User: The target is an endolysin, an enzyme that breaks down bacterial cell walls. The site spans several of its loops and helices and a short stretch of strand.

Target sequence: MMKLSKYGEDFIVREEGEHLTAYRDSVGIWTIGVGHTGEVDGEPVGRGMAISAVKSREVFRLDISRFENAVNDLVRVQLNQNQFDALVSLVFNIGTGAFAHSTLLKRLNAGDYSGAAEAFLMWRNAGGKPILLNRRKREKALFEKVG

Starting minibinder: NPLLRRILELARQIREVAKHFGTPEAFDRLQQLFREMYQASEELAEDPRASEEEREIGEEVLAEFRKMAAEHGREIGGLPPEFDRFLRELIRRQ

Here is the predicted structure of the unmutated complex.
Amino acid sequence: MMKLSKYGEDFIVREEGEHLTAYRDSVGIWTIGVGHTGEVDGEPVGRGMAISAVKSREVFRLDISRFENAVNDLVRVQLNQNQFDALVSLVFNIGTGAFAHSTLLKRLNAGDYSGAAEAFLMWRNAGGKPILLNRRKREKALFEKVG
Amino acid sequence: NPLLRRILELARQIREVAKHFGTPEAFDRLQQLFREMYQASEELAEDPRASEEEREIGEEVLAEFRKMAAEHGREIGGLPPEFDRFLRELIRRQ
């Protein structure tokens, strides 16, 4: 069972952003830390909530566990650490359900690593505009990174 | 009430688009529809022209969005079964 590297953790935090005070996301849901919604220590995320950087990373590590599990459970071919980190970053953003049924996963499990890498770019839009494309390119580059 | 009708139409669209989850187009479309439903529900919950029952529906939808976000994170790549069940029941009751 693979886990994110430290590099992979920092990569995802950079891509998601980290906010130590609660804000409302694009849907209107109260969010804090590294894309965290719901509760912190039993308290619903809401207006005025603030957390330390240490707490933020603690919550992030708990949140990321299920995305790590999804990649470990669904990918049936060998991955290096860079590939694993890149996949977790993508799955964290698009969700485990989308990943499970994706062209990327199908290609990857068929041994088509190059086609899987290209498939990152398919997940480029938000609100009908390609605002995620640069993020997908960075994730693709990580997936393709040697060693 | 036009906000309630919009919420019900959005619920139907969400359920239809979710049949294609696993595609980038469905992912993008679901995010748009979730945002619209959340906004319409906020408006309904505060609409002075709505009945008390209608405003409670708005609050119920908002509560289900918060529950879904708490269980599935901020980005959802499909329609969670419990949220789908909620949408189905919401449509049936109207």

How are variants of this binder judged?

Reply: Each is compared with the template, the best design so far. All structures here, and all gains, losses and ties, are computed estimates rather than measurements.

User: Does arginine in place of the binder's Glu71 make it a better or a worse binder?

Reply: Neither; it is predicted to stay comparable, so the template is unchanged. On helix 3, either side chain only grazes the target's Arg66, which may be why reversing the charge matters little.

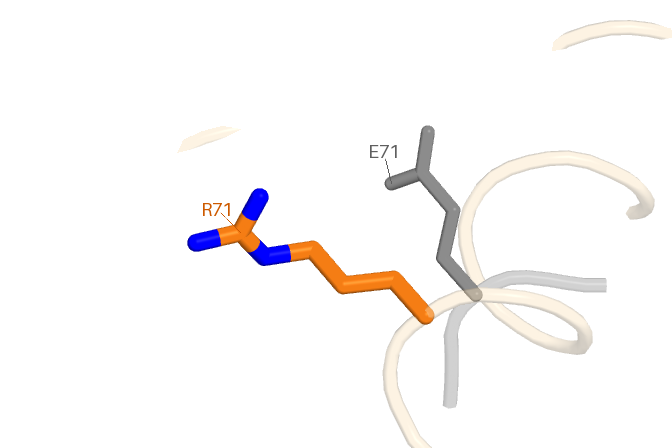
Arginine in place of Glu71, old side chain gray and new one orange, with no target residue (blue in other close-ups) near enough to draw. In every panel, a dashed line is a polar contact in that particular model; the discussion ignores those that don't recur across predictions.

User: What is the outcome of tyrosine in place of Asp28 with glycine in place of Glu42?

Reply: A predicted reduction in binding, so neither is kept. On the template's helix 2, Asp28 hydrogen-bonds to the backbone of target Gly127 and Gly128, while Glu42 forms a salt bridge with target Arg24. The variant cannot be placed reliably, but losing either carboxylate could be costly.

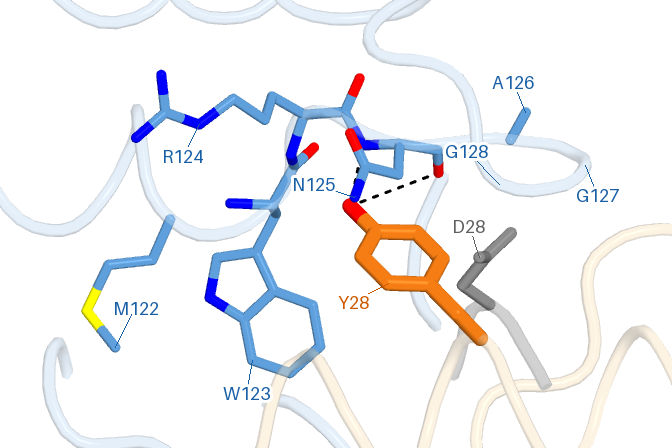
Tyrosine in place of Asp28, with target residues Met122 through Gly128.

User: With glutamate in place of Arg74 and tyrosine in place of Gly77, does binding go down?

Reply: Yes, predicted binding falls sharply, and the template stays. In the binder's loop, Arg74 pairs with target Glu16, and Gly77 makes a backbone hydrogen bond with target Ile94. The variant's placement is uncertain; charge repulsion, crowding by the tyrosine, or both could be responsible.

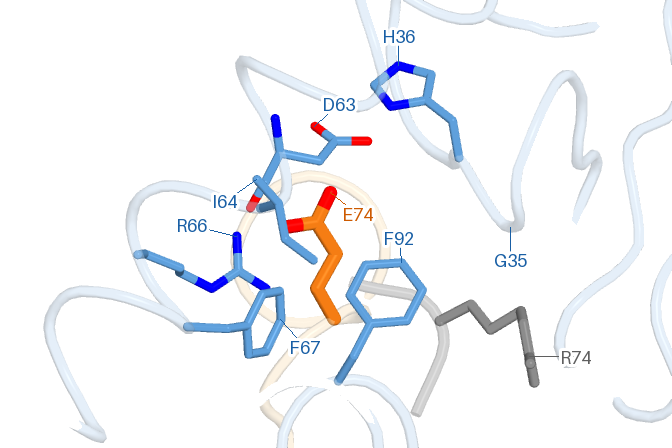
Glutamate in place of Arg74, overlaid on the template's pose, with target Gly35, Asp63, Arg66 and Phe92.

User: Does tyrosine in place of Arg35, with phenylalanine in place of Glu42, weaken or strengthen the association?

Reply: It is expected to weaken it, so both are dropped. In the template, Arg35 rests against target Val27 and Glu42 pairs with target Arg24. The new contacts are unclear. Both variants that remove this salt bridge fare worse, though neither isolates it.

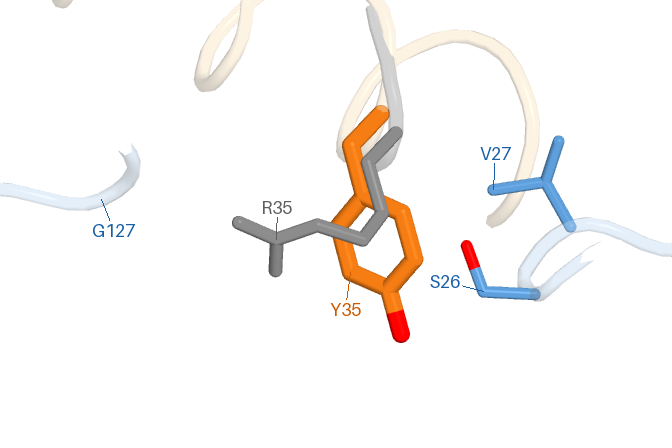
Tyrosine in place of Arg35, with target Ser26, Val27 and Gly127.

User: Would histidine in place of Phe27 make the binder better?

Reply: Probably, yes; it is predicted to be better and becomes the template. Histidine keeps this helix 2 position against target Ile94 and Trp123, and the binder's Gly77 gains a backbone hydrogen bond with target Ala98. A smaller, more polar ring may let the neighboring loop settle more favorably.

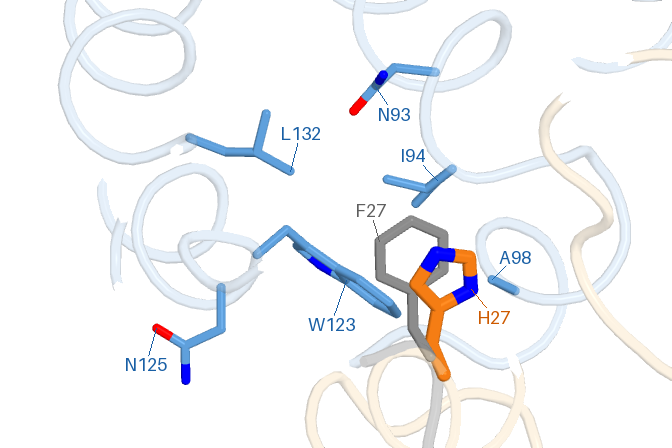
Histidine in place of Phe27, with target Ile94, Ala98 and Trp123.

User: Would methionine in place of His27 and phenylalanine in place of Tyr38 give a stronger or a weaker candidate?

Reply: Far weaker, by the prediction, so the template holds. Its His27 ring lies against target Ile94 and Trp123, while its Tyr38 meets target Val27 and hydrogen-bonds to the Gly28 backbone. The variant has no dependable pose, and losing either the histidine ring or the tyrosine hydroxyl could matter.

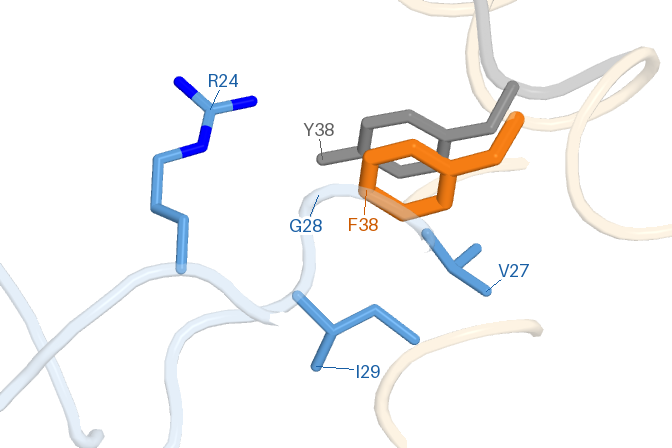
Phenylalanine in place of Tyr38, with target Arg24, Val27, Gly28 and Ile29.

User: Is the binder better or worse with valine in place of Phe21 and lysine in place of Arg35?

Reply: Better, as modelled, and both mutations carry forward. At loop position 21, phenylalanine contacts target Gly97 and His101, whereas the smaller valine keeps only His101. Lysine, like arginine here, just brushes target Ser26 and Val27. These contacts do not explain the gain or single out either mutation.

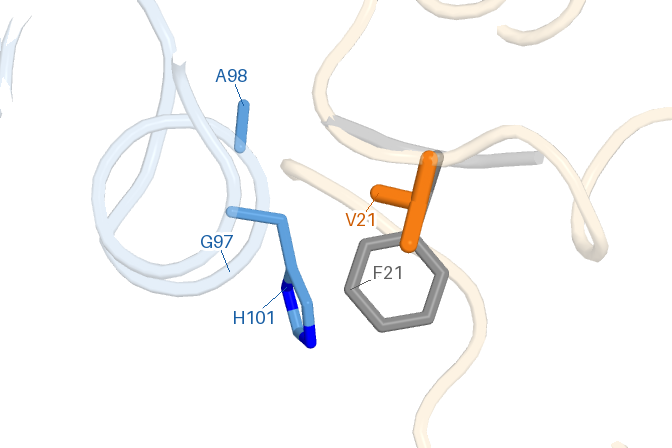
Valine in place of Phe21, with target Gly97, Ala98 and His101.

User: What comes of serine in place of Gln32?

Reply: No meaningful shift is predicted, so Gln32 stays. On helix 2, glutamine has no lasting target contact, and serine only skims target Gly127. The binder's Glu75 loses its packing against target Ile94, at no evident cost.

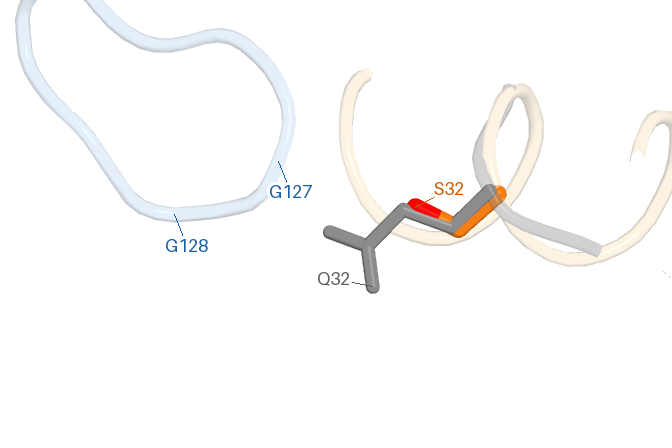
Serine in place of Gln32, with target Gly127 and Gly128.

User: Does binding drop with glycine in place of Gln32 and lysine in place of Phe34?

Reply: No, computed binding stays level, and the template is retained. Neither helix 2 position steadily engages the target before or after. Elsewhere, Glu75 slips off target Ile94 and Gly77 loses its bond to target Ala98, apparently without penalty.

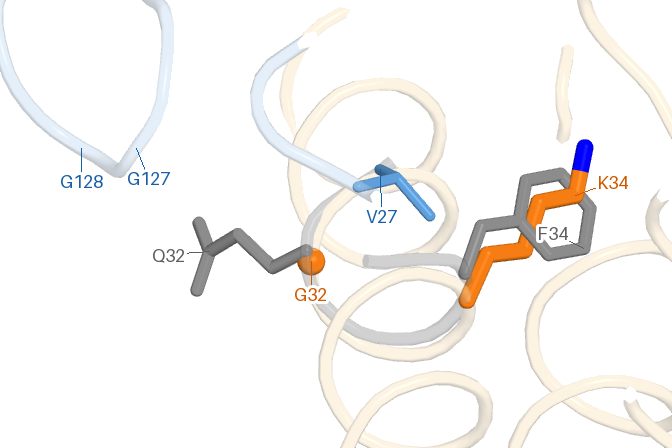
Glycine in place of Gln32 and lysine in place of Phe34, with target Val27, Gly127 and Gly128.

User: Does asparagine in place of Tyr38 weaken or strengthen the association?

Reply: It is predicted to do neither, so tyrosine remains. The ring's packing across target Val27, Gly28 and Ile29 gives way to a hydrogen bond with the Val27 backbone, which may compensate.

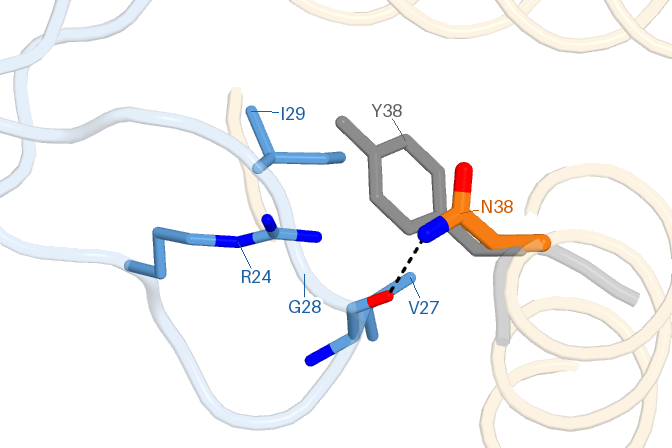
Asparagine in place of Tyr38, with target Arg24, Val27, Gly28 and Ile29.

User: Would glutamine in place of Tyr38 improve the binder?

Reply: Probably not; it looks worse in the prediction and is set aside. Glutamine also gives up the ring's packing, but bonds to the backbone of target Gly28. Being longer and more flexible than asparagine, it may pay more to hold its amide still.

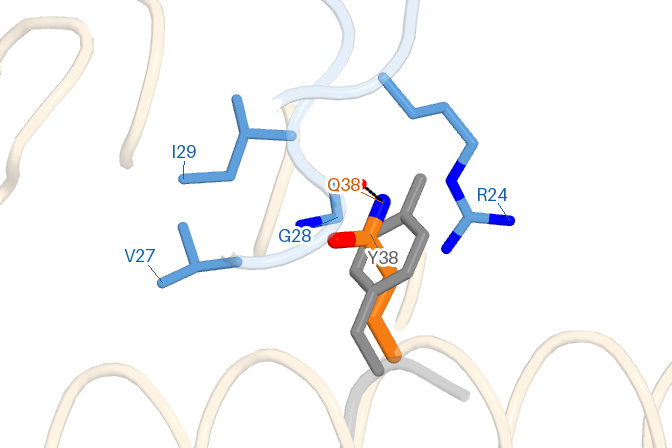
Glutamine in place of Tyr38, with target Arg24, Val27, Gly28 and Ile29.

User: Would asparagine in place of Glu75 give a stronger or a weaker candidate?

Reply: Stronger, the prediction suggests, making this the new template. In the binder's loop, glutamate lies against target Asn93 and Ile94, while asparagine keeps only Asn93. No added contact explains the gain, though a shorter, neutral side chain may suit this uncharged patch.

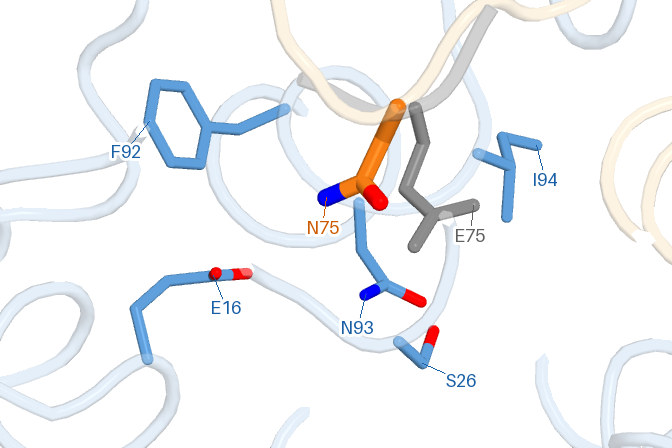
Asparagine in place of Glu75, with target Glu16, Asn93 and Ile94.

User: Does leucine in place of His27 make a better or a worse binder?

Reply: A worse one is predicted, so His27 stays. Both side chains touch target Ile94, Ala98 and Trp123, but the binder's Val21 loses its contact with Ala98. Since phenylalanine also trails histidine, hydrophobic packing alone seems less suitable here than a small polar ring.

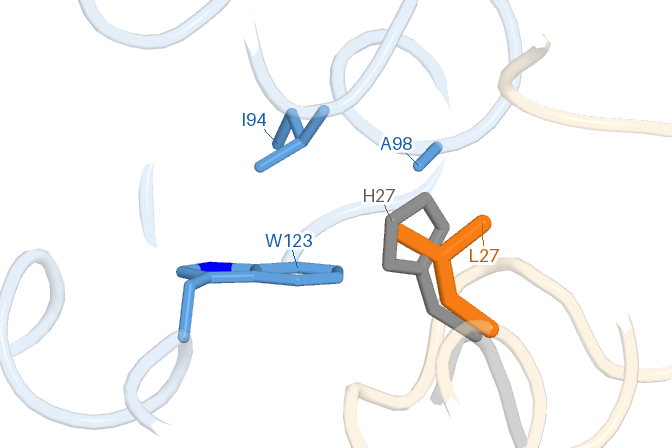
Leucine in place of His27, with target Ile94, Ala98 and Trp123.

User: What happens with alanine in place of Val21 and glutamate in place of Asn75?

Reply: Modelled binding is reduced, and neither is adopted. Val21 sits against target Ala98, whereas alanine scarcely reaches target His101. Asn75 packs against target Asn93, whereas glutamate only grazes Asn93 and Gly95. Undoing the earlier gain at position 75 plausibly contributes, but alanine may too.

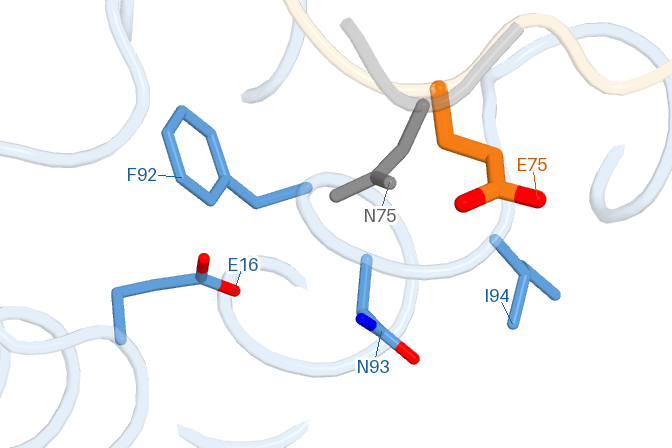
Glutamate in place of Asn75, with target Glu16, Phe92, Asn93 and Ile94.

User: Does binding go down with valine in place of Thr23 and phenylalanine in place of Ile76?

Reply: No, it is predicted to rise, and both loop mutations join the template. Position 23 brushes target Trp123 either way, and position 76 loses its faint touch on target Ile94. Nearby, Asn75 shifts its packing from target Asn93 to Ile94, and Gly77 moves its backbone bond from target Ala98 to Gly97. The benefit may come from reseating this loop, with neither mutation isolated.

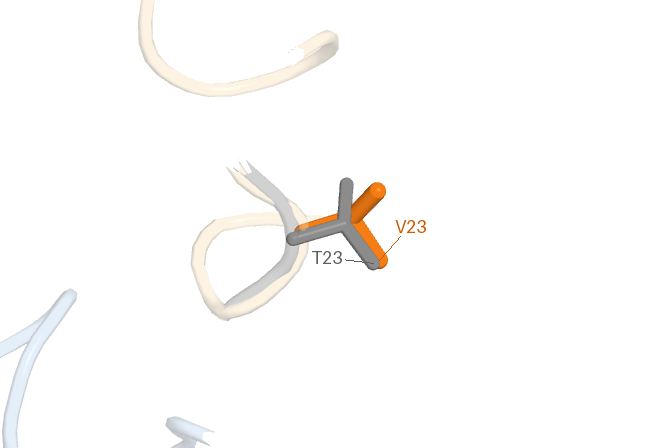
Valine in place of Thr23, with no target residue near enough to draw.

User: Does serine in place of Gly22 weaken or strengthen the association?

Reply: It weakens the predicted association, so glycine stays. This loop glycine lightly touches target Ala98, His101, Ser102 and Trp123. Serine presses against His101, while Val21 loses that contact and Gly77 loses its bond to target Gly97. Even a small side chain may push the neighbors out of position.

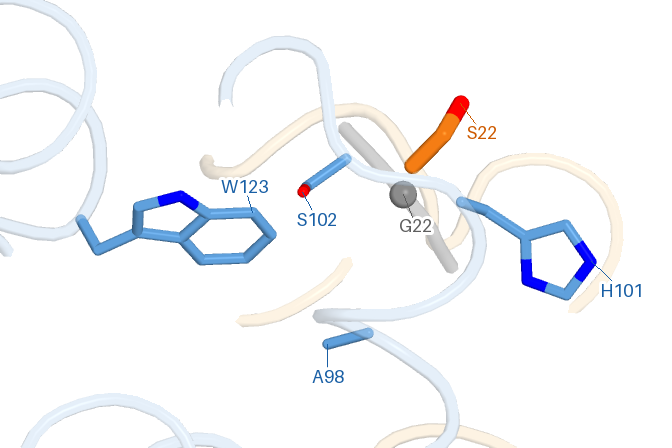
Serine in place of Gly22, with target Ala98, His101, Ser102 and Trp123.

User: Which design ranks best overall?

Reply: The one carrying Val21, Val23, His27, Lys35, Asn75 and Phe76. It is predicted to be far better than the start, with a confidently modelled interface.

Its sequence: NPLLRRILELARQIREVAKHVGVPEAHDRLQQLFKEMYQASEELAEDPRASEEEREIGEEVLAEFRKMAAEHGRNFGGLPPEFDRFLRELIRRQ

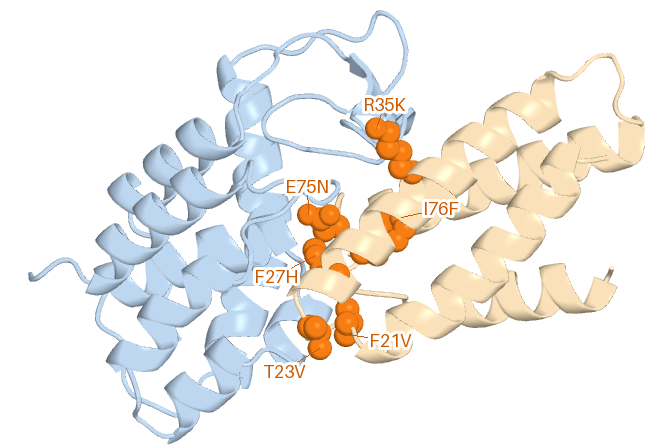
The final complex, target pale blue and binder pale orange, with side chains that differ from the start as orange spheres.

User: What does this target want from a binder?

Reply: The predictions favor a small polar ring at binder position 27: in the best design, histidine packs against target Ile94, Ala98 and Trp123 and hydrogen-bonds to the Ile94 backbone. Along the same helix, they favor keeping Asp28 for the backbone of target Gly127 and Gly128, and Glu42 for target Arg24, though neither is mutated alone. Tyr38 covers target Val27 through Ile29, with asparagine a comparable alternative.

In the binder's loops, they favor glycine at 22 and neutral asparagine at 75. Paired mutations give less direct support to compact Val21, to Arg74 opposite target Glu16, and to Gly77 bonding with the target's backbone. Positions 32, 34 and 71 appear tolerant of the mutations tried.

The predictions argue against serine at 22, leucine or phenylalanine at 27, glutamine at 38 and glutamate at 75, and for caution in removing either salt bridge.